# Mutations at the interface of a minibinder and a TPM domain protein

Target, a TPM domain-containing protein from Moraxellaceae: MQVIHSKPSFLRWLRQLSFVPYFQQRWLNSESKARLTQAITQAEQHHFAEIVLIIENALPLSSAYHQDCRARALDLFGLYRVWDTQYNSGVLIYLNLCEHQLHIVADRGIDAVVSDETWQGLCQQTIEKFKQQQQIDALYELLNQIAMLLKDFHINDHHVIDVNELPNEVIYIR

Starting 82-residue minibinder: QKEKIKLVLLFHFSYDWDNDTPEYYLYVYYYRRSSSGDPYDFYIFAEFKVNDDDDIDDEIKRALIIASEMEFEFSEEEDKKK

Predicted complex (target, then binder):
């Protein structure tokens, strides 16, 4: 079990307790969820796309005093075994709706084929769309672009197929 | 069989869209294939925060140097490369 030291925060704990998901999820409607599922399904067509998308309403009350979203993202990366890929190419995309935070956690396999400039460019494009309140478009494009980069990474290793059974659908945590 | 330990670099981008605050982190982590009672075999032992004003390439290079100095070479992963 992994531990990252977060600054304790009573206010963070209280925000989770008082969070009302109904008012905070209007942009995440049934059509938007279907688009995200489509993007994940397309990514899996390459057998080596190891992208996990997790959308969580609020931090667990039992840990929110001691654990922020950064620590939570790393715990989820471990818990969903995103590290457990043959080529260390797993990517977690984590949204916390209560804290209004986006986290992207990428294994070193990404570093082998994706330059730092390309990675920063993807992150910056995602930021710009979030500022324009185009969160679903941002996520859809991010998923597709990461999947394409991972496809190029795995093409030359087609003889060795090691499919980790990471989740193929968007994971929603209440 | 004794678990293999391999040091690996992990990139972490974080964005708070209320405050328009992006942050970049680099971690050195290792994993073990088995652990008694542990739900997952994943450990972070070094972290580096990268500011927007810093050259992220230099931060990555520093993280890789630190990983190489931590004796992250735990033999069995390399023995299997034959």
């Amino acid at each position: 079990m992994q531990v990252i030291h977060s600054k304790p925060s009573f206010l963070r704990w209280l925000r989770q307790l008082s969070f009302v998901p109904y008012f905070q999820q209007r942009w995440l409607n049934s059509e938007s969820k279907a688009r995200l599922t489509q993007a994940i399904t397309q990514a899996e067509q390459h057998h080596f796309a190891e992208i996990v998308l997790i959308i969580e309403n609020a931090l667990p009350l039992s840990s929110a005093y001691h654990q922020d979203c950064r620590a939570r993202a790393l715990d989820l990366f471990g818990l969903y075994r995103v590290w457990d890929t043959q080529y260390n190419s797993g990517v977690l995309i984590y949204l916390n709706l209560c804290e209004h935070q986006l986290h992207i956690v990428a294994d070193r396999g990404i570093d082998a084929v994706v330059s730092d400039e390309t990675w920063q460019g993807l992150c910056q494009q995602t930021i710009e769309k979030f500022k324009q309140q185009q969160q679903i478009d941002a996520l859809y494009e991010l998923l597709n672009q990461i999947a394409m980069l991972l496809k190029d990474f795995h093409i030359n290793d087609h003889h060795v197929i090691d499919v980790n059974e990471l989740p193929n659908e968007v994971i929603y945590i209440r | 069989q004794k678990e293999k330990i391999k040091l690996v670099l992990l990139f972490h981008f974080s964005y708070d869209w209320d405050n328009d605050t992006p942050e970049y982190y680099l971690y050195v982590y290792y994993y073990r294939r088995s652990s008694s009672g542990d739900p997952y075999d994943f450990y972070i032992f070094a972290e580096f925060k990268v500011n927007d004003d810093d050259d992220i390439d230099d931060e990555i290079k520093r993280a890789l140097i630190i990983a190489s100095e931590m004796e992250f070479e735990f033999s069995e992963e390399e023995d299997k490369k034959k």

The site centred on the target strand around Leu102 to Ala106, which paired backbone to backbone with the binder's first strand. Target helices flanked it, with Arg70, Leu74 and Phe77 on one side and Cys123, Ile127 and Phe130 on the other. All structures and effects described here came from prediction and may not reflect real binding.

Each design was made from the current lead and compared with it. Residues belong to the binder unless assigned to the target.

## The pairing strand and its neighbours

With His12 to Lys and Ile60 to Pro, predicted affinity fell sharply below that of the starting design, and no reliable complex emerged. His12 had hydrogen-bonded to target His103 and rested against target Arg70, Leu74 and Val105. Lysine may have been repelled by that arginine, or proline may have disrupted the binder's helix.

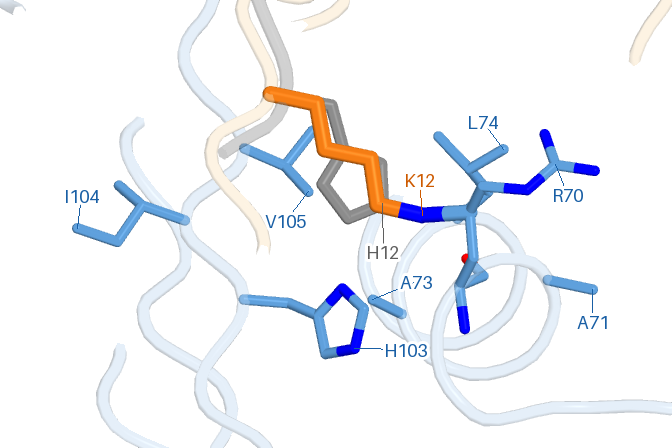
His12 to Lys near target Arg70, Leu74 and His103, with the old side chain gray, the new one orange and target residues blue. Only one of the repeated predictions is pictured each time, with dashes for its possible hydrogen bonds; the text follows the consensus of the predictions, so the two can differ.

In silico, Tyr15 to Ser with Asp41 to Glu lowered affinity. Tyr15 had paired with the backbone of target Leu102 and covered target Ile127. Serine did neither, suggesting that the ring helped seat the strand. Glu41 lost a marginal contact with target Trp83.

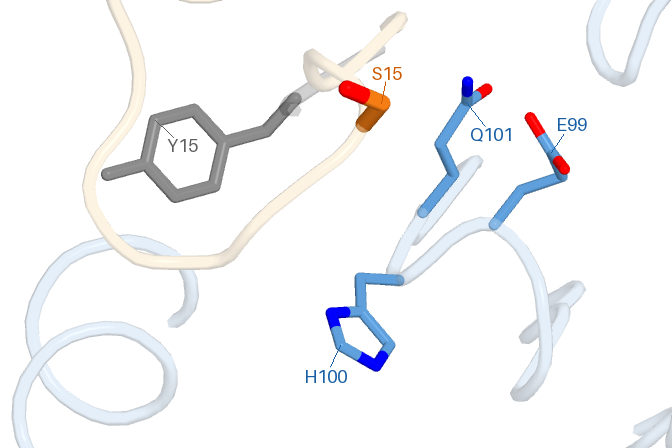
Tyr15 to Ser near target His100 and Gln101, with the old binder overlaid on the new pose.

In terms of predicted binding, Leu9 to Val with Glu47 to Lys was a step backward. Val9 kept the backbone bond to target Arg108. The likelier cost lay at position 47, where a salt bridge to target Arg70 gave way to two positive charges close together.

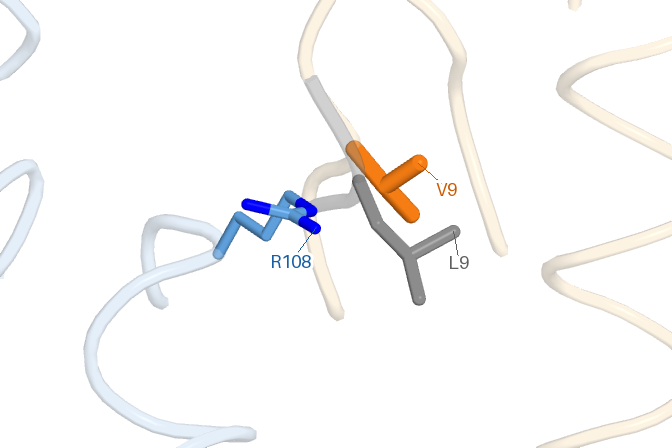
Leu9 to Val beside target Arg108.

Once Phe11 to Ala and Phe42 to Ala were in the sequence, modelled affinity was lower. Ala11 kept its backbone bond to target Ala106, but Ala42 could not reach target Phe77, Gly78 and Trp83. Uncovering this largely nonpolar patch probably contributed.

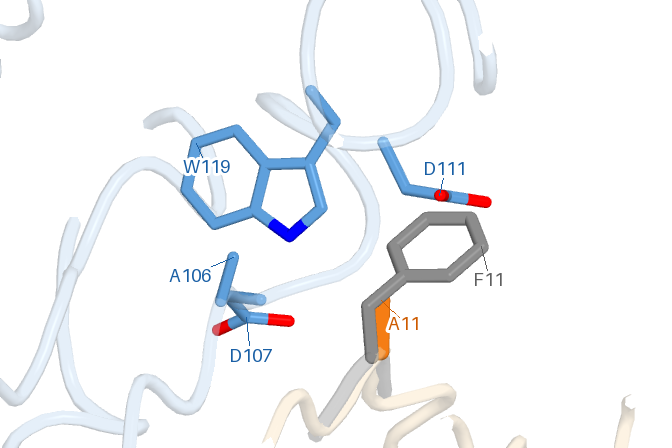
Phe11 to Ala near target Ala106, Asp111 and Trp119.

Given Ser14 to Tyr, Tyr15 to Leu and Tyr29 to His, the binder was expected to bind far worse, and it could not be placed with confidence. The original residues had met target His103, Ile127, and Trp83 and Asp107, respectively. No single mutation could be blamed.

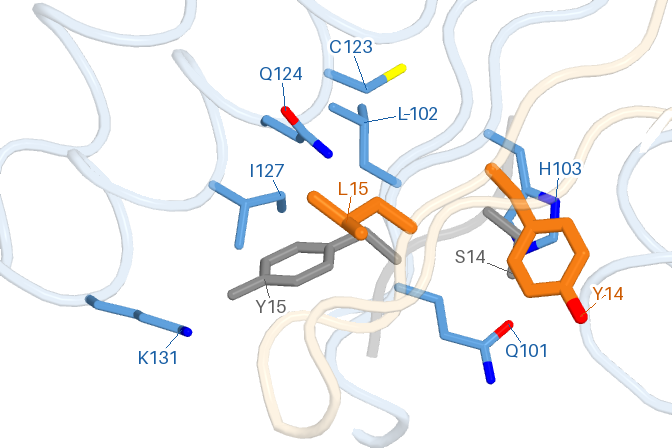
Ser14 to Tyr and Tyr15 to Leu near target His103, Ile127 and Lys131.

With Val8 to Thr and Phe13 to Tyr, predicted affinity improved over the current lead. Tyr13 kept the backbone bond to target Ile104 and still covered target Cys123 and Ile127, while Thr8 only grazed target Arg108. Phe11 and Leu64 now met that arginine, and an unfavourable approach to it by Lys6 disappeared. These shifts may explain the gain, though neither mutation was isolated. Both were carried forward.

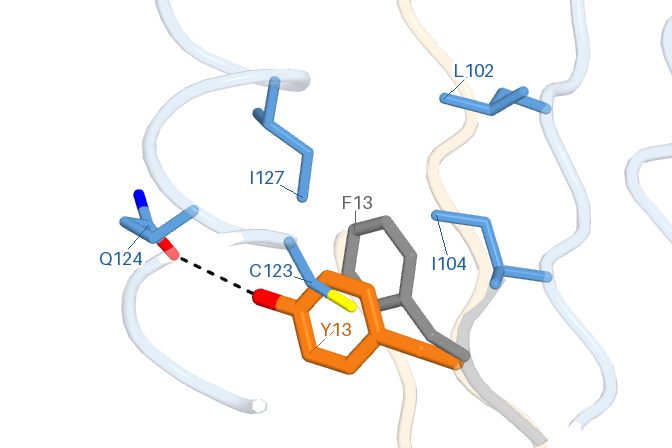
Phe13 to Tyr near target Ile104, Cys123 and Ile127.

## The sheet face over the target's Arg70 helix and Trp83 loop

In silico, Leu10 to Ile, Tyr29 to Asn and Pro39 to Arg together reduced affinity. Ile10 retained target Phe77 but lost target Val105 and Asp107. Asn29 appeared too short to replace the tyrosine, which had lain against target Trp83 and hydrogen-bonded to target Asp107. Arg39 found no lasting partner.

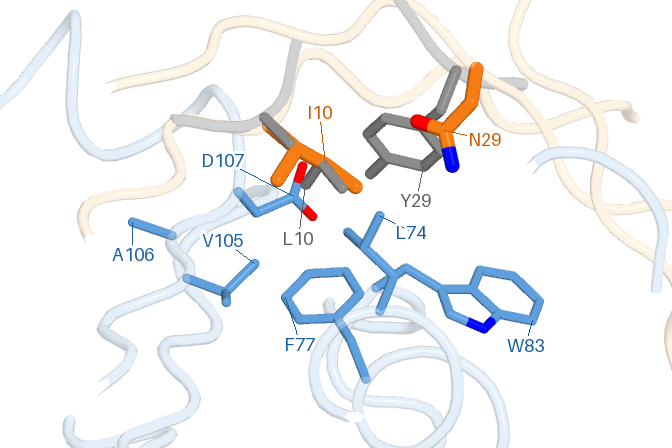
Leu10 to Ile and Tyr29 to Asn near target Phe77, Trp83, Val105 and Asp107.

For predicted binding, His12 to Glu with Phe42 to Pro was a large step backward, leaving no dependable model of the complex. Proline removed the ring that had covered target Phe77 and Trp83 and, lacking a backbone NH, may have disturbed the third strand. The effect of Glu12 could not be separated here.

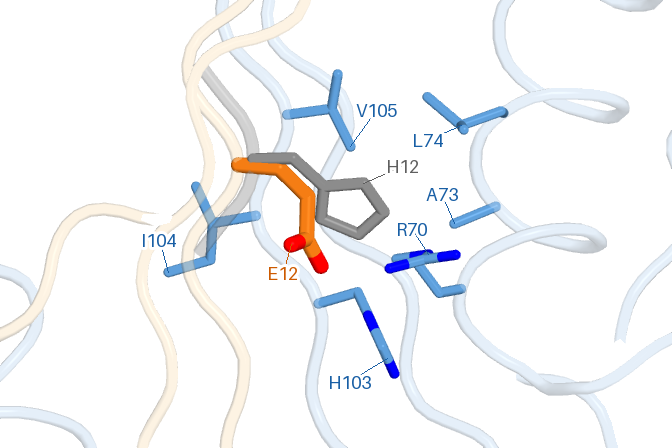
His12 to Glu near target Arg70, Leu74 and His103.

Once His12 to Glu, Trp17 to Glu and Tyr24 to Leu were introduced, computed affinity was lower. Glu12 kept the hydrogen bond to target His103 but lost target Leu74, and Leu24 only brushed target Gln120. Glu17 held on to target His100 and Phe130 but gave up target Leu95, Gln101 and Leu102, suggesting that this hydrophobic corner suited a broad ring.

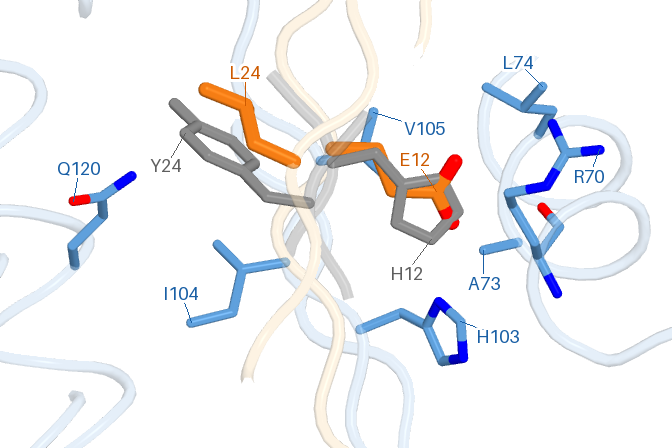
His12 to Glu and Tyr24 to Leu near target Arg70, His103 and Gln120.

Given Tyr29 to Gln, Tyr31 to Leu and Asp41 to Tyr, the binder was predicted to bind worse. Leu31 still met target Trp83, and position 41 remained out of contact. Gln29, like asparagine before it, lost target Trp83 and Asp107. A new salt bridge from Lys6 to that aspartate apparently did not compensate.

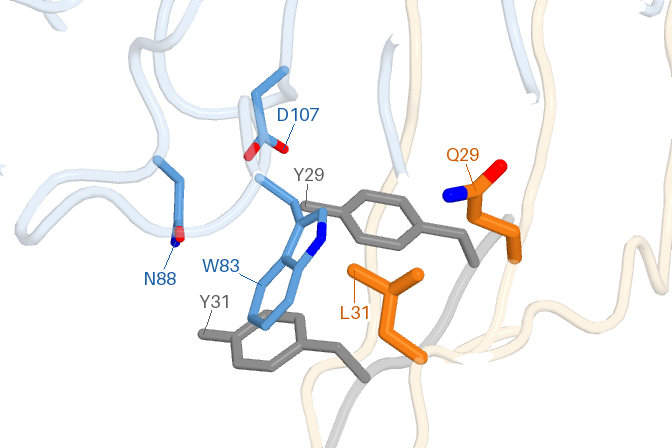
Tyr29 to Gln and Tyr31 to Leu near target Trp83, Asn88 and Asp107.

With Tyr24 to Arg, Tyr27 to Leu and Glu47 to Gln, predicted affinity diminished. Arg24 gained a salt bridge to target Asp116, but Tyr13 shifted off target Cys123 and Ile127. At target Arg70, Leu27 lost the tyrosine's hydrogen bond and Gln47 offered only a neutral one in place of the salt bridge. The looser hold on this arginine plausibly contributed.

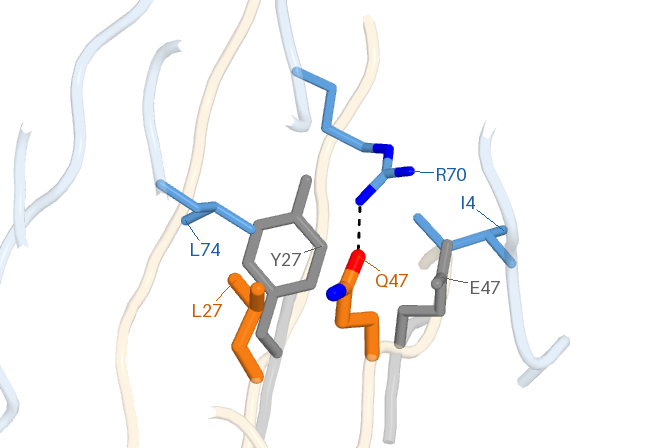
Glu47 to Gln and Tyr27 to Leu near target Ile4, Arg70 and Leu74.

## The position 40 loop, the helix and adjoining strands

In silico, Tyr40 to Gln, Asp41 to Trp and Ile44 to Ala weakened binding. Gln40 kept target Trp83 but lost target Gly78, and Trp41 made no lasting contact. Ala44 no longer reached target Val3 and Ile4, and Tyr29 lost its partners. Reduced nonpolar coverage was a likely cause.

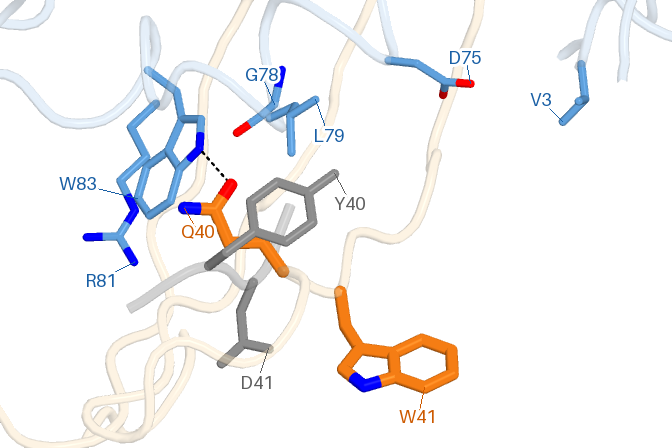
Tyr40 to Gln and Asp41 to Trp near target Gly78, Arg81 and Trp83.

In terms of modelled binding, Asp18 to Glu, Tyr40 to Trp and Leu64 to Asp were together an improvement over the current lead. Glu18 preserved the hydrogen bond to target His100, and Trp40 moved from target Gly78 and Trp83 onto target Asp75 and Leu79. Asp64 turned a nonpolar contact with target Arg108 into a salt bridge. Either new interaction could have helped, and all three mutations were carried forward.

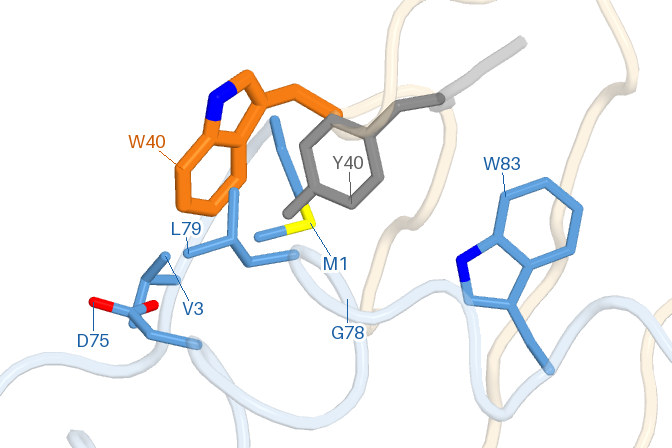
Tyr40 to Trp near target Asp75, Gly78, Leu79 and Trp83.

Once Phe11 to Asn, Ile56 to Tyr and Ser75 to Lys were added, expected affinity was much lower. Asn11 kept the backbone pairing and hydrogen-bonded to target Asp111, but lost the ring's contact with target Arg108. Tyr13 also left target Cys123. Tyr56 only skimmed the target and Lys75 stayed clear, so the contacts did not fully explain so large a drop.

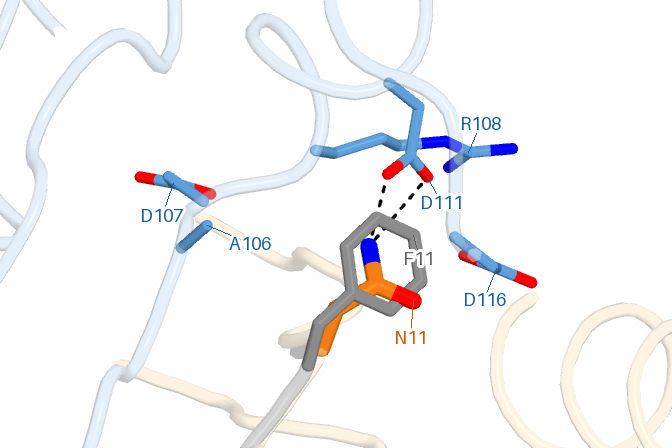
Phe11 to Asn near target Ala106, Arg108 and Asp111.

Given Ser14 to Ala and Asp38 to Leu, the binder was predicted to bind about as before, and the current lead was kept. Alanine sat against target His103 as serine had, suggesting that the hydroxyl was dispensable. Leu38 lost only a faint contact with target Arg81, which now formed a salt bridge with Asp41.

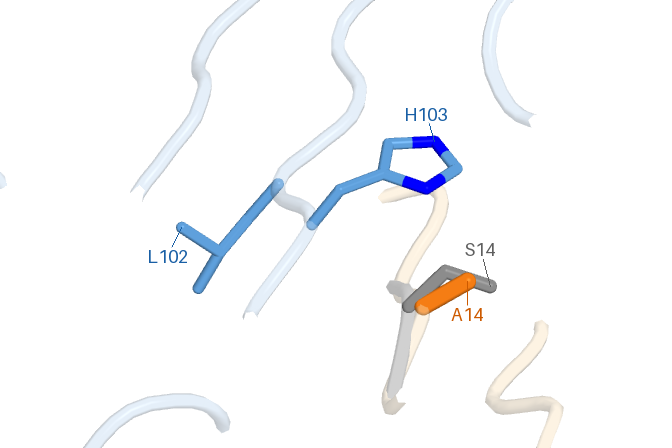
Ser14 to Ala beside target Leu102 and His103.

With His12 to Glu and Ile60 to Lys, predicted affinity was roughly retained, and neither mutation was adopted. Glu12 again kept the hydrogen bond to target His103 and lost target Leu74, while Lys60 formed salt bridges with target Asp111 and Asp116. A loss and a gain may have cancelled. The result also pointed to Pro42 as the main cause of the earlier collapse with Glu12.

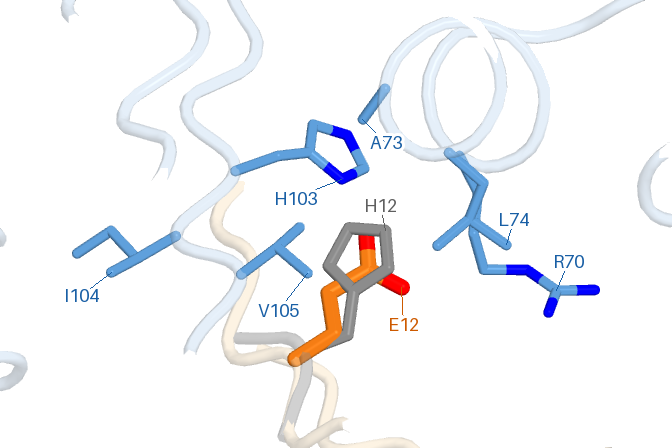
His12 to Glu near target Arg70, His103 and Val105.

In silico, Trp40 to Phe with Phe42 to Ala lowered affinity. Phe40 left target Asp75 and spread over target Gly78, Leu79, Arg81 and Trp83, but Ala42 lost its hold entirely, including on target Phe77. As in the earlier Ala42 design, the missing ring was the likely cost.

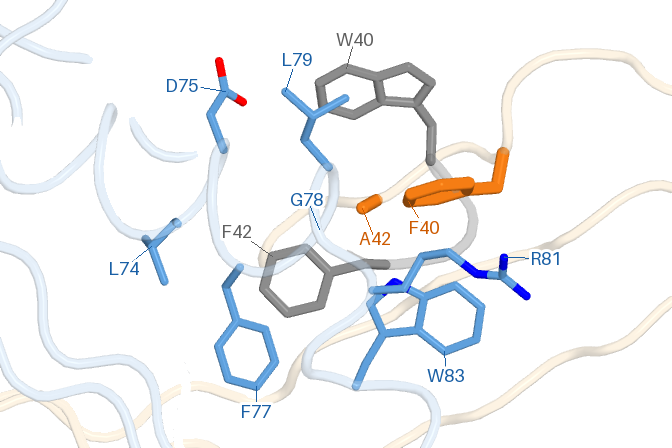
Trp40 to Phe and Phe42 to Ala near target Phe77, Gly78, Leu79 and Trp83.

## The interface as a whole

The best design combined Val8 to Thr, Phe13 to Tyr, Asp18 to Glu, Tyr40 to Trp and Leu64 to Asp. It had a confidently modelled interface and was predicted to bind better than the starting design.

Its sequence: QKEKIKLTLLFHYSYDWENDTPEYYLYVYYYRRSSSGDPWDFYIFAEFKVNDDDDIDDEIKRADIIASEMEFEFSEEEDKKK

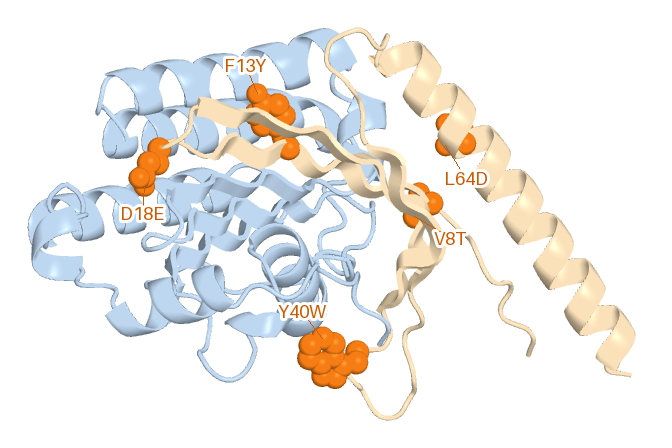
The final complex, with the target pale blue, the binder pale orange and side chains that differ from the start as orange spheres.

Because mutations were made in groups, the preferences at individual positions remained inferences. The predictions favoured unbroken backbone pairing through positions 9, 11, 13, 15 and 17, with aromatic side chains at the last four. Tyr13 and Tyr15 covered target Ile127, and Trp17 filled the corner at target Leu95, Leu102 and Phe130. On the other face, they favoured Leu10 and Phe42 against target Phe77, a large ring at 40 and a hydrophobic residue at 44.

The favoured polar contacts were Tyr27 and Glu47 to target Arg70, Tyr29 to target Asp107, Asp64 to target Arg108, and a hydrogen bond from position 12 to target His103. A small residue sufficed at 14. The predictions argued against positive charge beside target Arg70, proline within the binder's strands or helix, and small or polar replacements for the rings at 11, 15, 17, 29 and 42.